# Reading the interface between a nanobody and a Sphingobium peptidase-domain protein

The starting design is a 126-residue nanobody, modelled against a peptidase S24/S26A/S26B/S26C domain-containing protein from Sphingobium quisquiliarum. Every structure and binding effect here is computed, and nothing is measured in the lab.

Target sequence: MLPHPRERLIPVYAASLLFPEEDGVSLANELEVWEGDLSRPAAYMAAPFGRNDADRYFAIYIPGEAMEPRFKAGERVILDRIKPASIQTDVLVQLRDDTGRSLWTIGKLSARDRNLISLTQYRDKVTASIHRSKIRHIFPIIGMIDDDR

Starting nanobody: QVQLQESGGGLVQAGGSLRLSCAASERTFSNYDMGWFRQGPGKEREFAAAISRSGGSTYYADSVKGRFTISRDNDKNTVYLQMNSLKPDDTAVYYCAAWQFFFGGPGDAEEFADYWGQGTQVTVSS

Folding the sequences together gives this model.
Amino acid sequence: MLPHPRERLIPVYAASLLFPEEDGVSLANELEVWEGDLSRPAAYMAAPFGRNDADRYFAIYIPGEAMEPRFKAGERVILDRIKPASIQTDVLVQLRDDTGRSLWTIGKLSARDRNLISLTQYRDKVTASIHRSKIRHIFPIIGMIDDDR
Amino acid sequence: QVQLQESGGGLVQAGGSLRLSCAASERTFSNYDMGWFRQGPGKEREFAAAISRSGGSTYYADSVKGRFTISRDNDKNTVYLQMNSLKPDDTAVYYCAAWQFFFGGPGDAEEFADYWGQGTQVTVSS
């Protein structure tokens, strides 16, 4: 009865908004930051392409409103683990944290060079730069699921 | 610590083929997605190919699609890059890379991977 994650399911992770007064967090210049629990999925969903490549994709629930109207709180976005992100596309950014916390931010990848990336969050039209030394990985968002809105 | 070591580079004539290998020092390497990047003379490092941790899915840069094939043998902790129909523009240092969603090690500021190899030179003569 229980689905096996290897077959046709991908993991869906939950995240919470992280507020500026959280200890030890270096916020990326007014960008919305999330903390995720990546130790276990909150749910599973069907692999988006119906192929046996479920280890390629994962999803995460959007906890906040910074990407509205493009992405709304409570929606799931689907990430590609192996495709590199392209300029002018929406991305999920995993931030480096020396204390082992799983920190994330989201935005349109509006600029990139050897030292920095720039992300734009849509609702308030915030654009901020993140030094590459604070980035662990950038995942392209390849789709979204609106759960009931 | 995971150590990655590339091999198989060298000098080859245009139209020729090479097979690169990347050996990993860690038996848990099957938990990593893997990729190849390259840096040509005077250029920034660029993505070439990636393969999922099971080997079930691959992705290629447009510049190598159809000519390069990435594969992996998780029993040998090894990733391969078969490069066919080589062109002078393929001349570069080729780097193996590994990344894991839940765990990380130090990454280079330009590369979004947890571990990098030291690179192997590929030179394609006309």
């Amino acid at each position: 009865m229980l689905p096996h994650p290897r077959e046709r399911l991908i993991p869906v992770y939950a995240a919470s908004l992280l507020f500026p007064e959280e200890d030890g967090v270096s916020l990326a210049n007014e960008l919305e930051v999330w903390e995720g629990d990546l130790s276990r999925p909150a749910a599973y969903m069907a692999a988006p392409f119906g192929r046996n490549d479920a280890d390629r994709y994962f999803a995460i629930y959007i906890p906040g409103e910074a990407m509205e109207p493009r992405f709304k709180a409570g929606e799931r976005v689907i990430l590609d683990r192996i495709k590199p992100a392209s300029i002018q596309t929406d991305v999920l950014v995993q931030l480096r944290d020396d204390t082992g916390r799983s920190l994330w931010t989201i935005g349109k990848l509006s600029a990139r060079d050897r030292n920095l990336i720039s992300l734009t969050q849509y609702r308030d039209k915030v654009t901020a730069s993140i030094h590459r030394s604070k980035i662990r990985h950038i995942f392209p968002i390849i789709g979204m699921i609106d759960d009931d809105r | 610590q995971v150590q990655l070591q590339e091999s198989g580079g060298g000098l080859v004539q245009a139209g020729g083929s090479l097979r690169l290998s990347c050996a990993a020092s860690e038996r848990t390497f099957s938990n990593y997605d893997m990729g190849w990047f390259r840096q040509g003379p005077g250029k920034e490092r660029e993505f070439a190919a990636a393969i999922s941790r099971s080997g079930g899915s691959t992705y290629y840069a447009d510049s190598v699609k159809g000519r390069f094939t990435i594969s992996r043998d998780n029993d040998k902790n090894t990733v391969y890059l078969q490069m066919n129909s080589l062109k002078p523009d393929d001349t570069a240092v080729y780097y193996c890379a590994a990344w894991q969603f839940f765990f990380g090690g130090p990454g280079d500021a330009e590369e979004f991977a947890d571990y990098w190899g030291q690179g192997t030179q590929v030179t394609v003569s006309s």

Numbering runs sequentially along each chain, without an antibody scheme. The nanobody's second binding loop, CDR2, hydrogen bonds to the target's helical residues Asp55 and Arg56. Nearby, binder residues Asp33, Phe47, Ala50 and Tyr59 gather around the target loop running from Arg81 to Pro84. The long CDR3 sets Phe101 among target residues including Leu38, Phe58 and Phe139, and rests Phe112 against the target's Arg132 and Ile138.

## CDR2 and the aromatic stretch of CDR3

Trial 1 changes the binder's Arg53 to Gly and Ser57 to Asn. For this variant, predicted binding strength shrinks sharply. Arg53 originally leans on target Asp55, though it sits near the like charge of target Arg81. Ser57 touches target Asp53 and hydrogen bonds to target Arg56. The variant has no reliable modelled position, so any relief from charge repulsion seems outweighed, perhaps by lost contacts or a floppier loop.

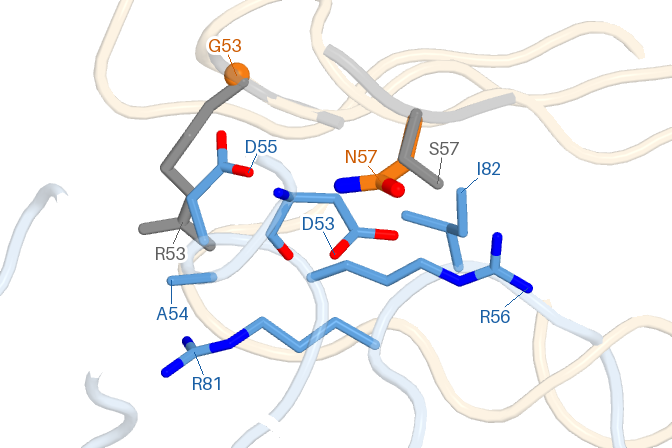
Arg53 to Gly and Ser57 to Asn, overlaid on the earlier pose, with old side chains in gray, new in orange, and target residues including Asp53, Asp55, Arg56 and Arg81 in blue. The close-ups each come from a single predicted structure, whose polar contacts are dashed; the discussion ignores those that don't recur across predictions.

Trial 2 makes four CDR3 mutations: Trp99 to Ile, Phe101 to Val, Gly104 to Glu and Ala109 to Asp. Relative to the working design, still the starting sequence, they are predicted to be very detrimental to binding. Trp99 lies against target Ile82 and His137 and hydrogen bonds to the backbone of target Arg81, while Phe101 fills its largely hydrophobic pocket. Gly104 and Ala109 make little contact. Shrinking both aromatics could explain why the variant finds no convincing fit, but the four effects cannot be separated.

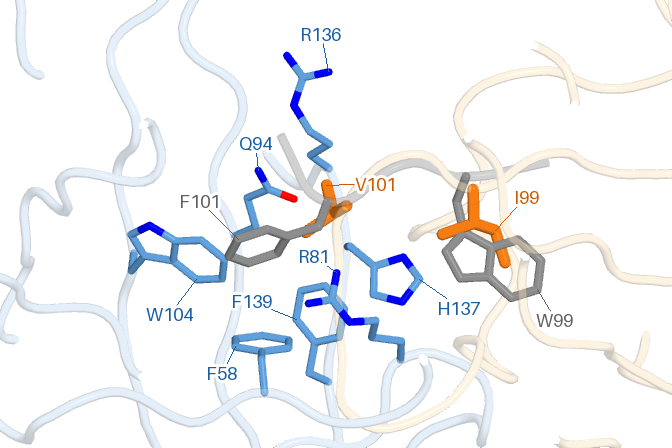
Phe101 to Val and Trp99 to Ile, overlaid on the earlier pose near target Phe58, Arg81, Trp104, His137 and Phe139.

Trial 3 changes the binder's Phe103 to Met. The computed verdict is greatly reduced binding. Phe103 only grazes target Arg136, yet with methionine the nanobody cannot be placed with confidence. The contacts do not explain a loss this large.

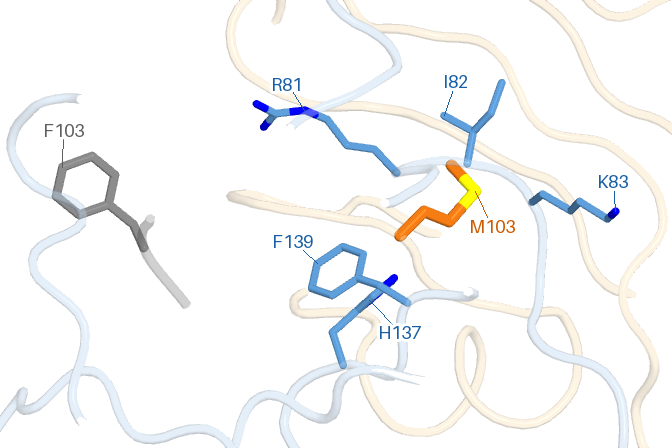
Phe103 to Met, overlaid on the earlier pose with target Arg81, Ile82, His137 and Phe139.

Trial 4 combines Ser52 to Ile, Ser57 to Gly, Tyr59 to Trp and Glu110 to Asp in the binder. The prediction marks this variant as strongly affinity-lowering. It removes the serine hydroxyls at two positions that hydrogen bond to target Asp55 and Arg56, and enlarges the ring lying along target Ile82, Lys83 and Pro84. Glu110 merely brushes target Arg132. No dependable pose emerges, and either lost hydrogen bonds or crowding could be responsible.

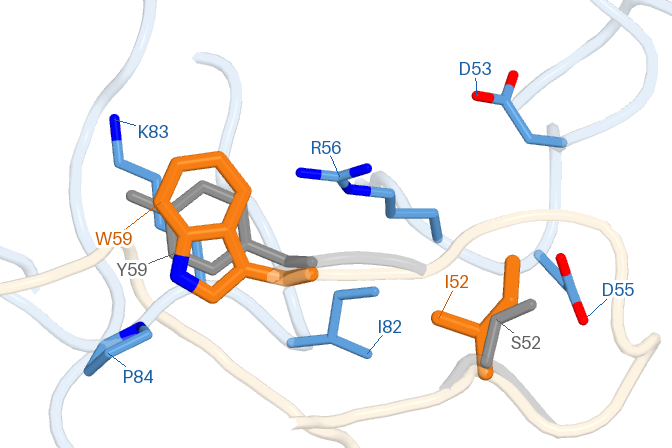
Tyr59 to Trp and Ser52 to Ile, overlaid on the earlier pose beside target Asp55, Arg56, Ile82, Lys83 and Pro84.

## Around the target's His137, Leu38 and Asp55

Trial 5 changes the binder's Trp99 to Asn. The bottom line is improved predicted binding. Asparagine keeps the contact with target His137 but gives up tryptophan's contact with target Ile82 and its bond to the Arg81 backbone. Those losses do not explain a gain, though a smaller polar residue may let the surrounding loops settle more comfortably. This variant becomes the working design.

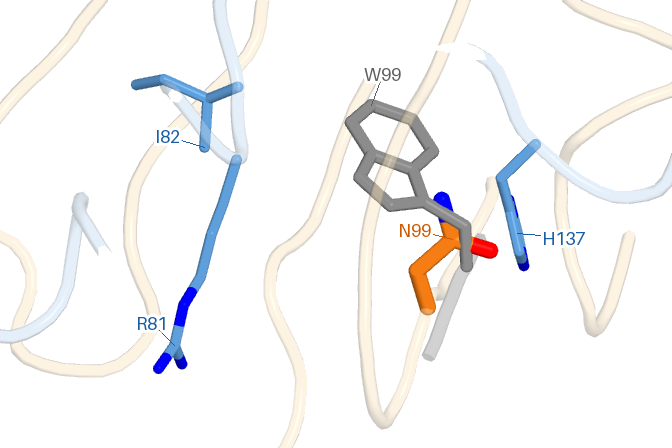
Trp99 to Asn beside target Arg81, Ile82 and His137.

Trial 6 changes the binder's Phe102 to Tyr. Predicted binding strength persists at about the same level. In the working design, Phe102 now meets target Leu38, Phe58 and Phe139, whereas tyrosine keeps only Leu38. Hydrogen bonds from binder Ser52 and Ser57 to target Asp53 also disappear. The added hydroxyl apparently offers this greasy patch nothing useful, and the mutation is not kept.

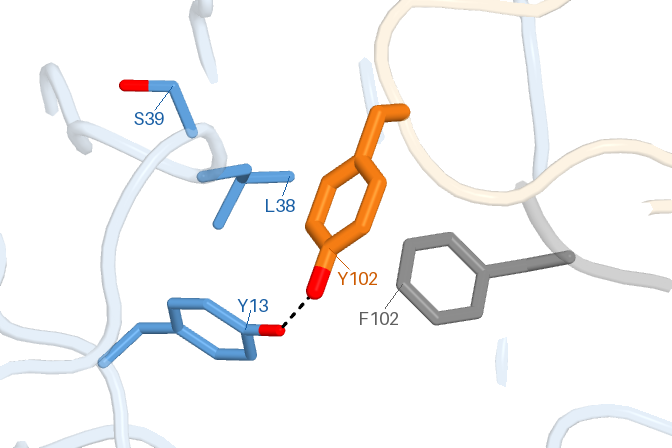
Phe102 to Tyr near target Tyr13, Leu38 and Ser39, with the old binder overlaid on the new pose.

Trial 7 pairs Ser52 to Thr with Phe102 to Pro. Relative to the working design, the pair is expected to benefit binding. Where the binder's Ser52 hydrogen bonds to target Asp53 and Asp55, Thr52 nestles against Asp55, Arg56 and Ile82. Pro102 retains only the contact with target Leu38. Elsewhere, binder Asp33 gains a salt bridge to target Arg81, while binder Arg53 and Ser57 lose backbone hydrogen bonds.

Threonine's extra methyl may fill a gap, and proline may stiffen CDR3, but neither is tested alone. Both are carried forward.

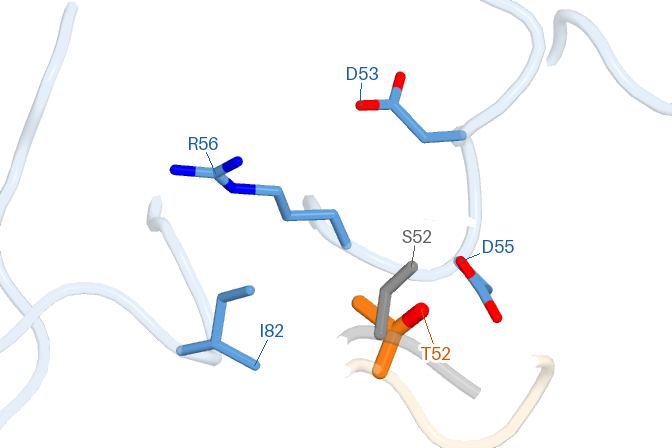
Ser52 to Thr among target Asp53, Asp55, Arg56 and Ile82.

## The flanks of CDR3 and the target's Ile82 loop

Trial 8 changes the binder's Ala113 to Tyr. The verdict is much weaker predicted binding. Ala113 has no lasting contact with the target, and the variant yields no trustworthy pose. The large ring might disturb CDR3 in this particular sequence, but the contacts give no answer.

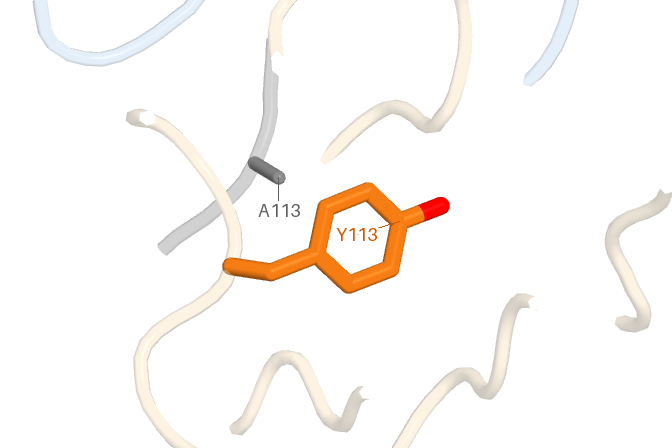
Ala113 to Tyr, with no target residue close enough to be drawn.

Trial 9 combines Pro106 to Ala with Ala113 to Tyr. This variant is computed to be affinity-lowering. The binder's Pro106 skims target Arg96 and Arg136, but the nanobody shifts and Ala106 ends up brushing target Pro84. Tyr113 finds no steady partner.

Binder Glu111 and Phe112 gain contacts with target Arg96 and His137, respectively. Meanwhile, binder Asp33 and Phe47 lose their packing against target Ile82 and Pro84, and binder Ser57 loses its hydrogen bond to target Arg56. That looks like a poor exchange, and the working design stands.

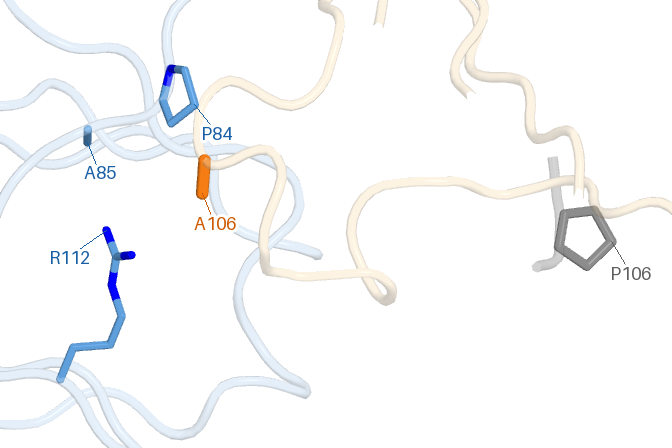
Pro106 to Ala near target Pro84, Ala85 and Arg112, with the old binder overlaid on the new pose.

Trial 10 changes the binder's Ala50 to Phe. The bottom line is far poorer modelled binding. Alanine's methyl already sits against target Ile82, and the variant has no clear binding position. Phenylalanine suits a hydrophobic partner chemically, but there is probably no room for its ring.

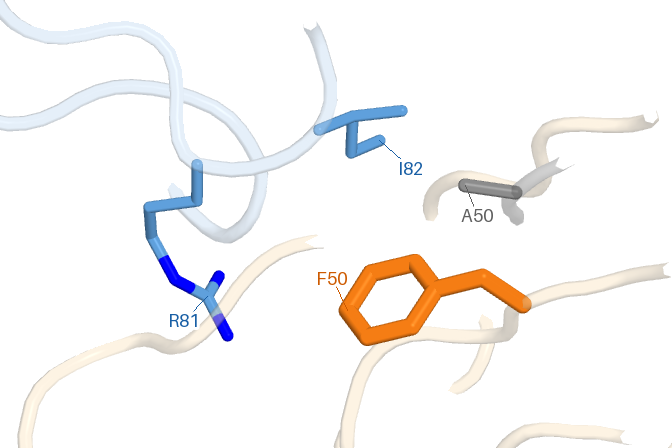
Ala50 to Phe beside target Arg81 and Ile82.

Trial 11 brings together Gln100 to Glu, Phe103 to Val, Glu111 to Asp and Ala113 to Tyr, all in CDR3. For this variant, predicted binding strength grows. Position 100 has no steady target contact before or after, and position 111 still just reaches target Arg132. Phe103, by now resting on target Ser39, gives way to a valine that grazes target Arg136. Tyr113 lightly touches target Ile82. The unchanged binder residue Phe112 leaves target Pro84 and gains Arg132 and Ile135.

The mutations may act by reshaping the loop, and the added negative charge may suit this arginine-rich surface. All four join the working design, with no single one earning the credit. Tyr113, so damaging alone, evidently depends on its company.

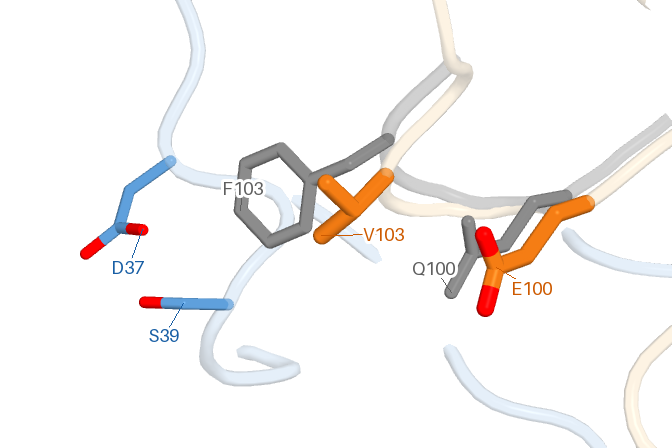
Phe103 to Val and Gln100 to Glu near target Asp37 and Ser39.

Trial 12 changes the binder's Ile51 to Leu. Relative to the working design, this is predicted to be roughly neutral for binding. Both residues make only glancing contact with target Ile82, so swapping hydrophobic side chains of equal size probably alters little. Ile51 stays.

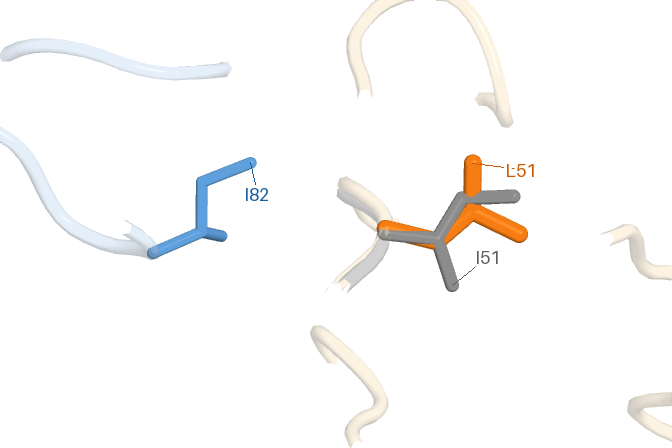
Ile51 to Leu beside target Ile82.

## Along the target strand from Arg136 to Phe139

Trial 13 changes the binder's Tyr59 to Lys and Phe112 to Val. The predicted verdict is severely reduced binding. Tyr59 covers target Ile82, Lys83 and Pro84, while Phe112 lies against target Arg132, Ile135, His137 and Ile138. The variant cannot be reliably positioned. Losing two broad rings is a plausible cause, and lysine also brings positive charge toward target Lys83, but either mutation could dominate.

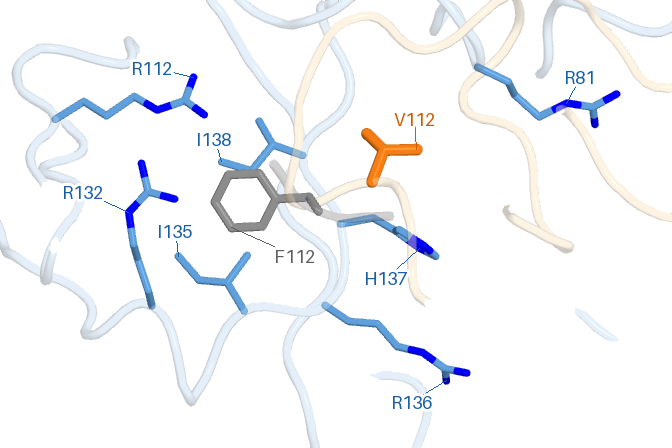
Phe112 to Val, overlaid on the earlier pose among target Arg132, Ile135, His137 and Ile138.

Trial 14 changes the binder's Asn99 to Thr. The prediction classes this variant as sharply affinity-lowering. In the working design, Asn99 now hydrogen bonds to target His137, and with threonine no credible pose remains. Threonine may lack the reach for that bond, or its branching next to the backbone may strain the loop. The isoleucine in trial 2 shares that branching, whereas tryptophan and asparagine do not.

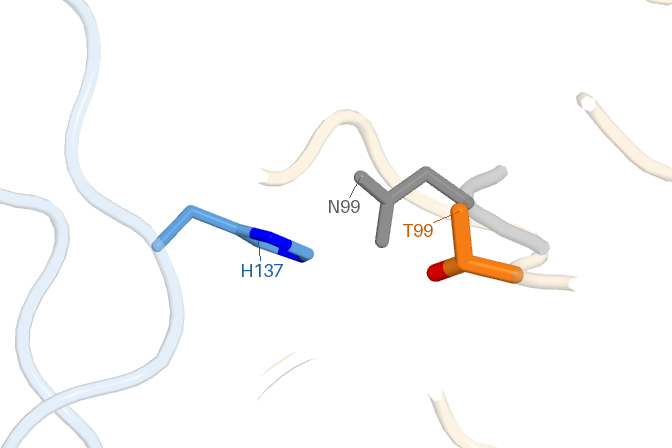
Asn99 to Thr beside target His137.

Trial 15 changes the binder's Phe101 to Met. The bottom line is poorer predicted binding. Phe101 fits against target Leu38, Phe58, Arg81 and Phe139, while methionine only brushes Arg81 and His137. A flexible hydrophobic chain seems unable to fill this pocket as a flat ring does, so Phe101 stays.

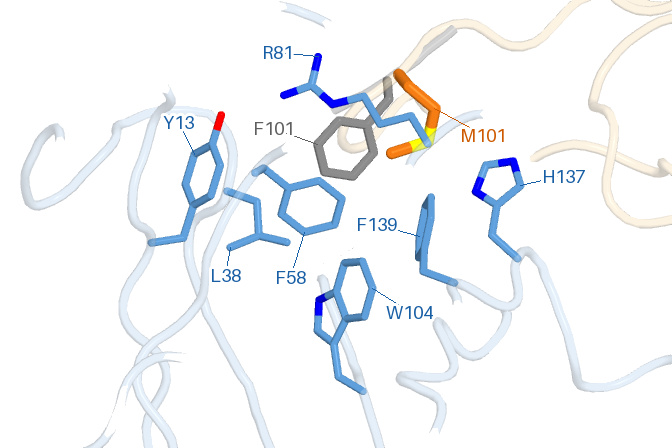
Phe101 to Met among target Leu38, Phe58, Arg81, His137 and Phe139.

## The interface as a whole

The best design comes from trial 11 and is predicted to bind far better than the start, with a confidently modelled interface. It carries Ser52 to Thr, Trp99 to Asn, Gln100 to Glu, Phe102 to Pro, Phe103 to Val, Glu111 to Asp and Ala113 to Tyr.

Final nanobody: QVQLQESGGGLVQAGGSLRLSCAASERTFSNYDMGWFRQGPGKEREFAAAITRSGGSTYYADSVKGRFTISRDNDKNTVYLQMNSLKPDDTAVYYCAANEFPVGGPGDAEDFYDYWGQGTQVTVSS

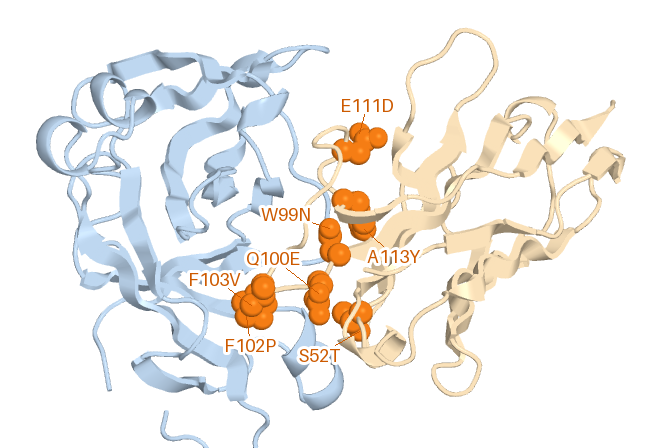
The whole final complex, with the target in pale blue, the binder in pale orange and side chains that differ from the start as orange spheres.

The predictions favor a binder with aromatic anchors: Phe101 in the pocket around target Phe58 and Phe139, Tyr59 along the target's Ile82 loop, and Phe112 beside target Ile135 and Ile138. The evidence is cleanest for Phe101, the only one of these mutated alone.

Around those anchors, they favor compact polar side chains. Binder Thr52, Ser54 and Ser57 hydrogen bond to the target helix bearing Asp53, Asp55 and Arg56, and binder Asn99 bonds to target His137. Acidic residues answer the target's arginines, with binder Asp33, Glu44 and Asp114 forming modelled salt bridges to Arg81, Arg114 and Arg136, respectively, although no trial mutates them.

On the binder, the predictions argue against a bulky ring at 50, threonine at 99, methionine at 101 or 103, tyrosine at 113 on its own, and combinations that strip CDR2 of its polar contacts. They leave more freedom at 51 and 102, where leucine and proline, respectively, can be accommodated.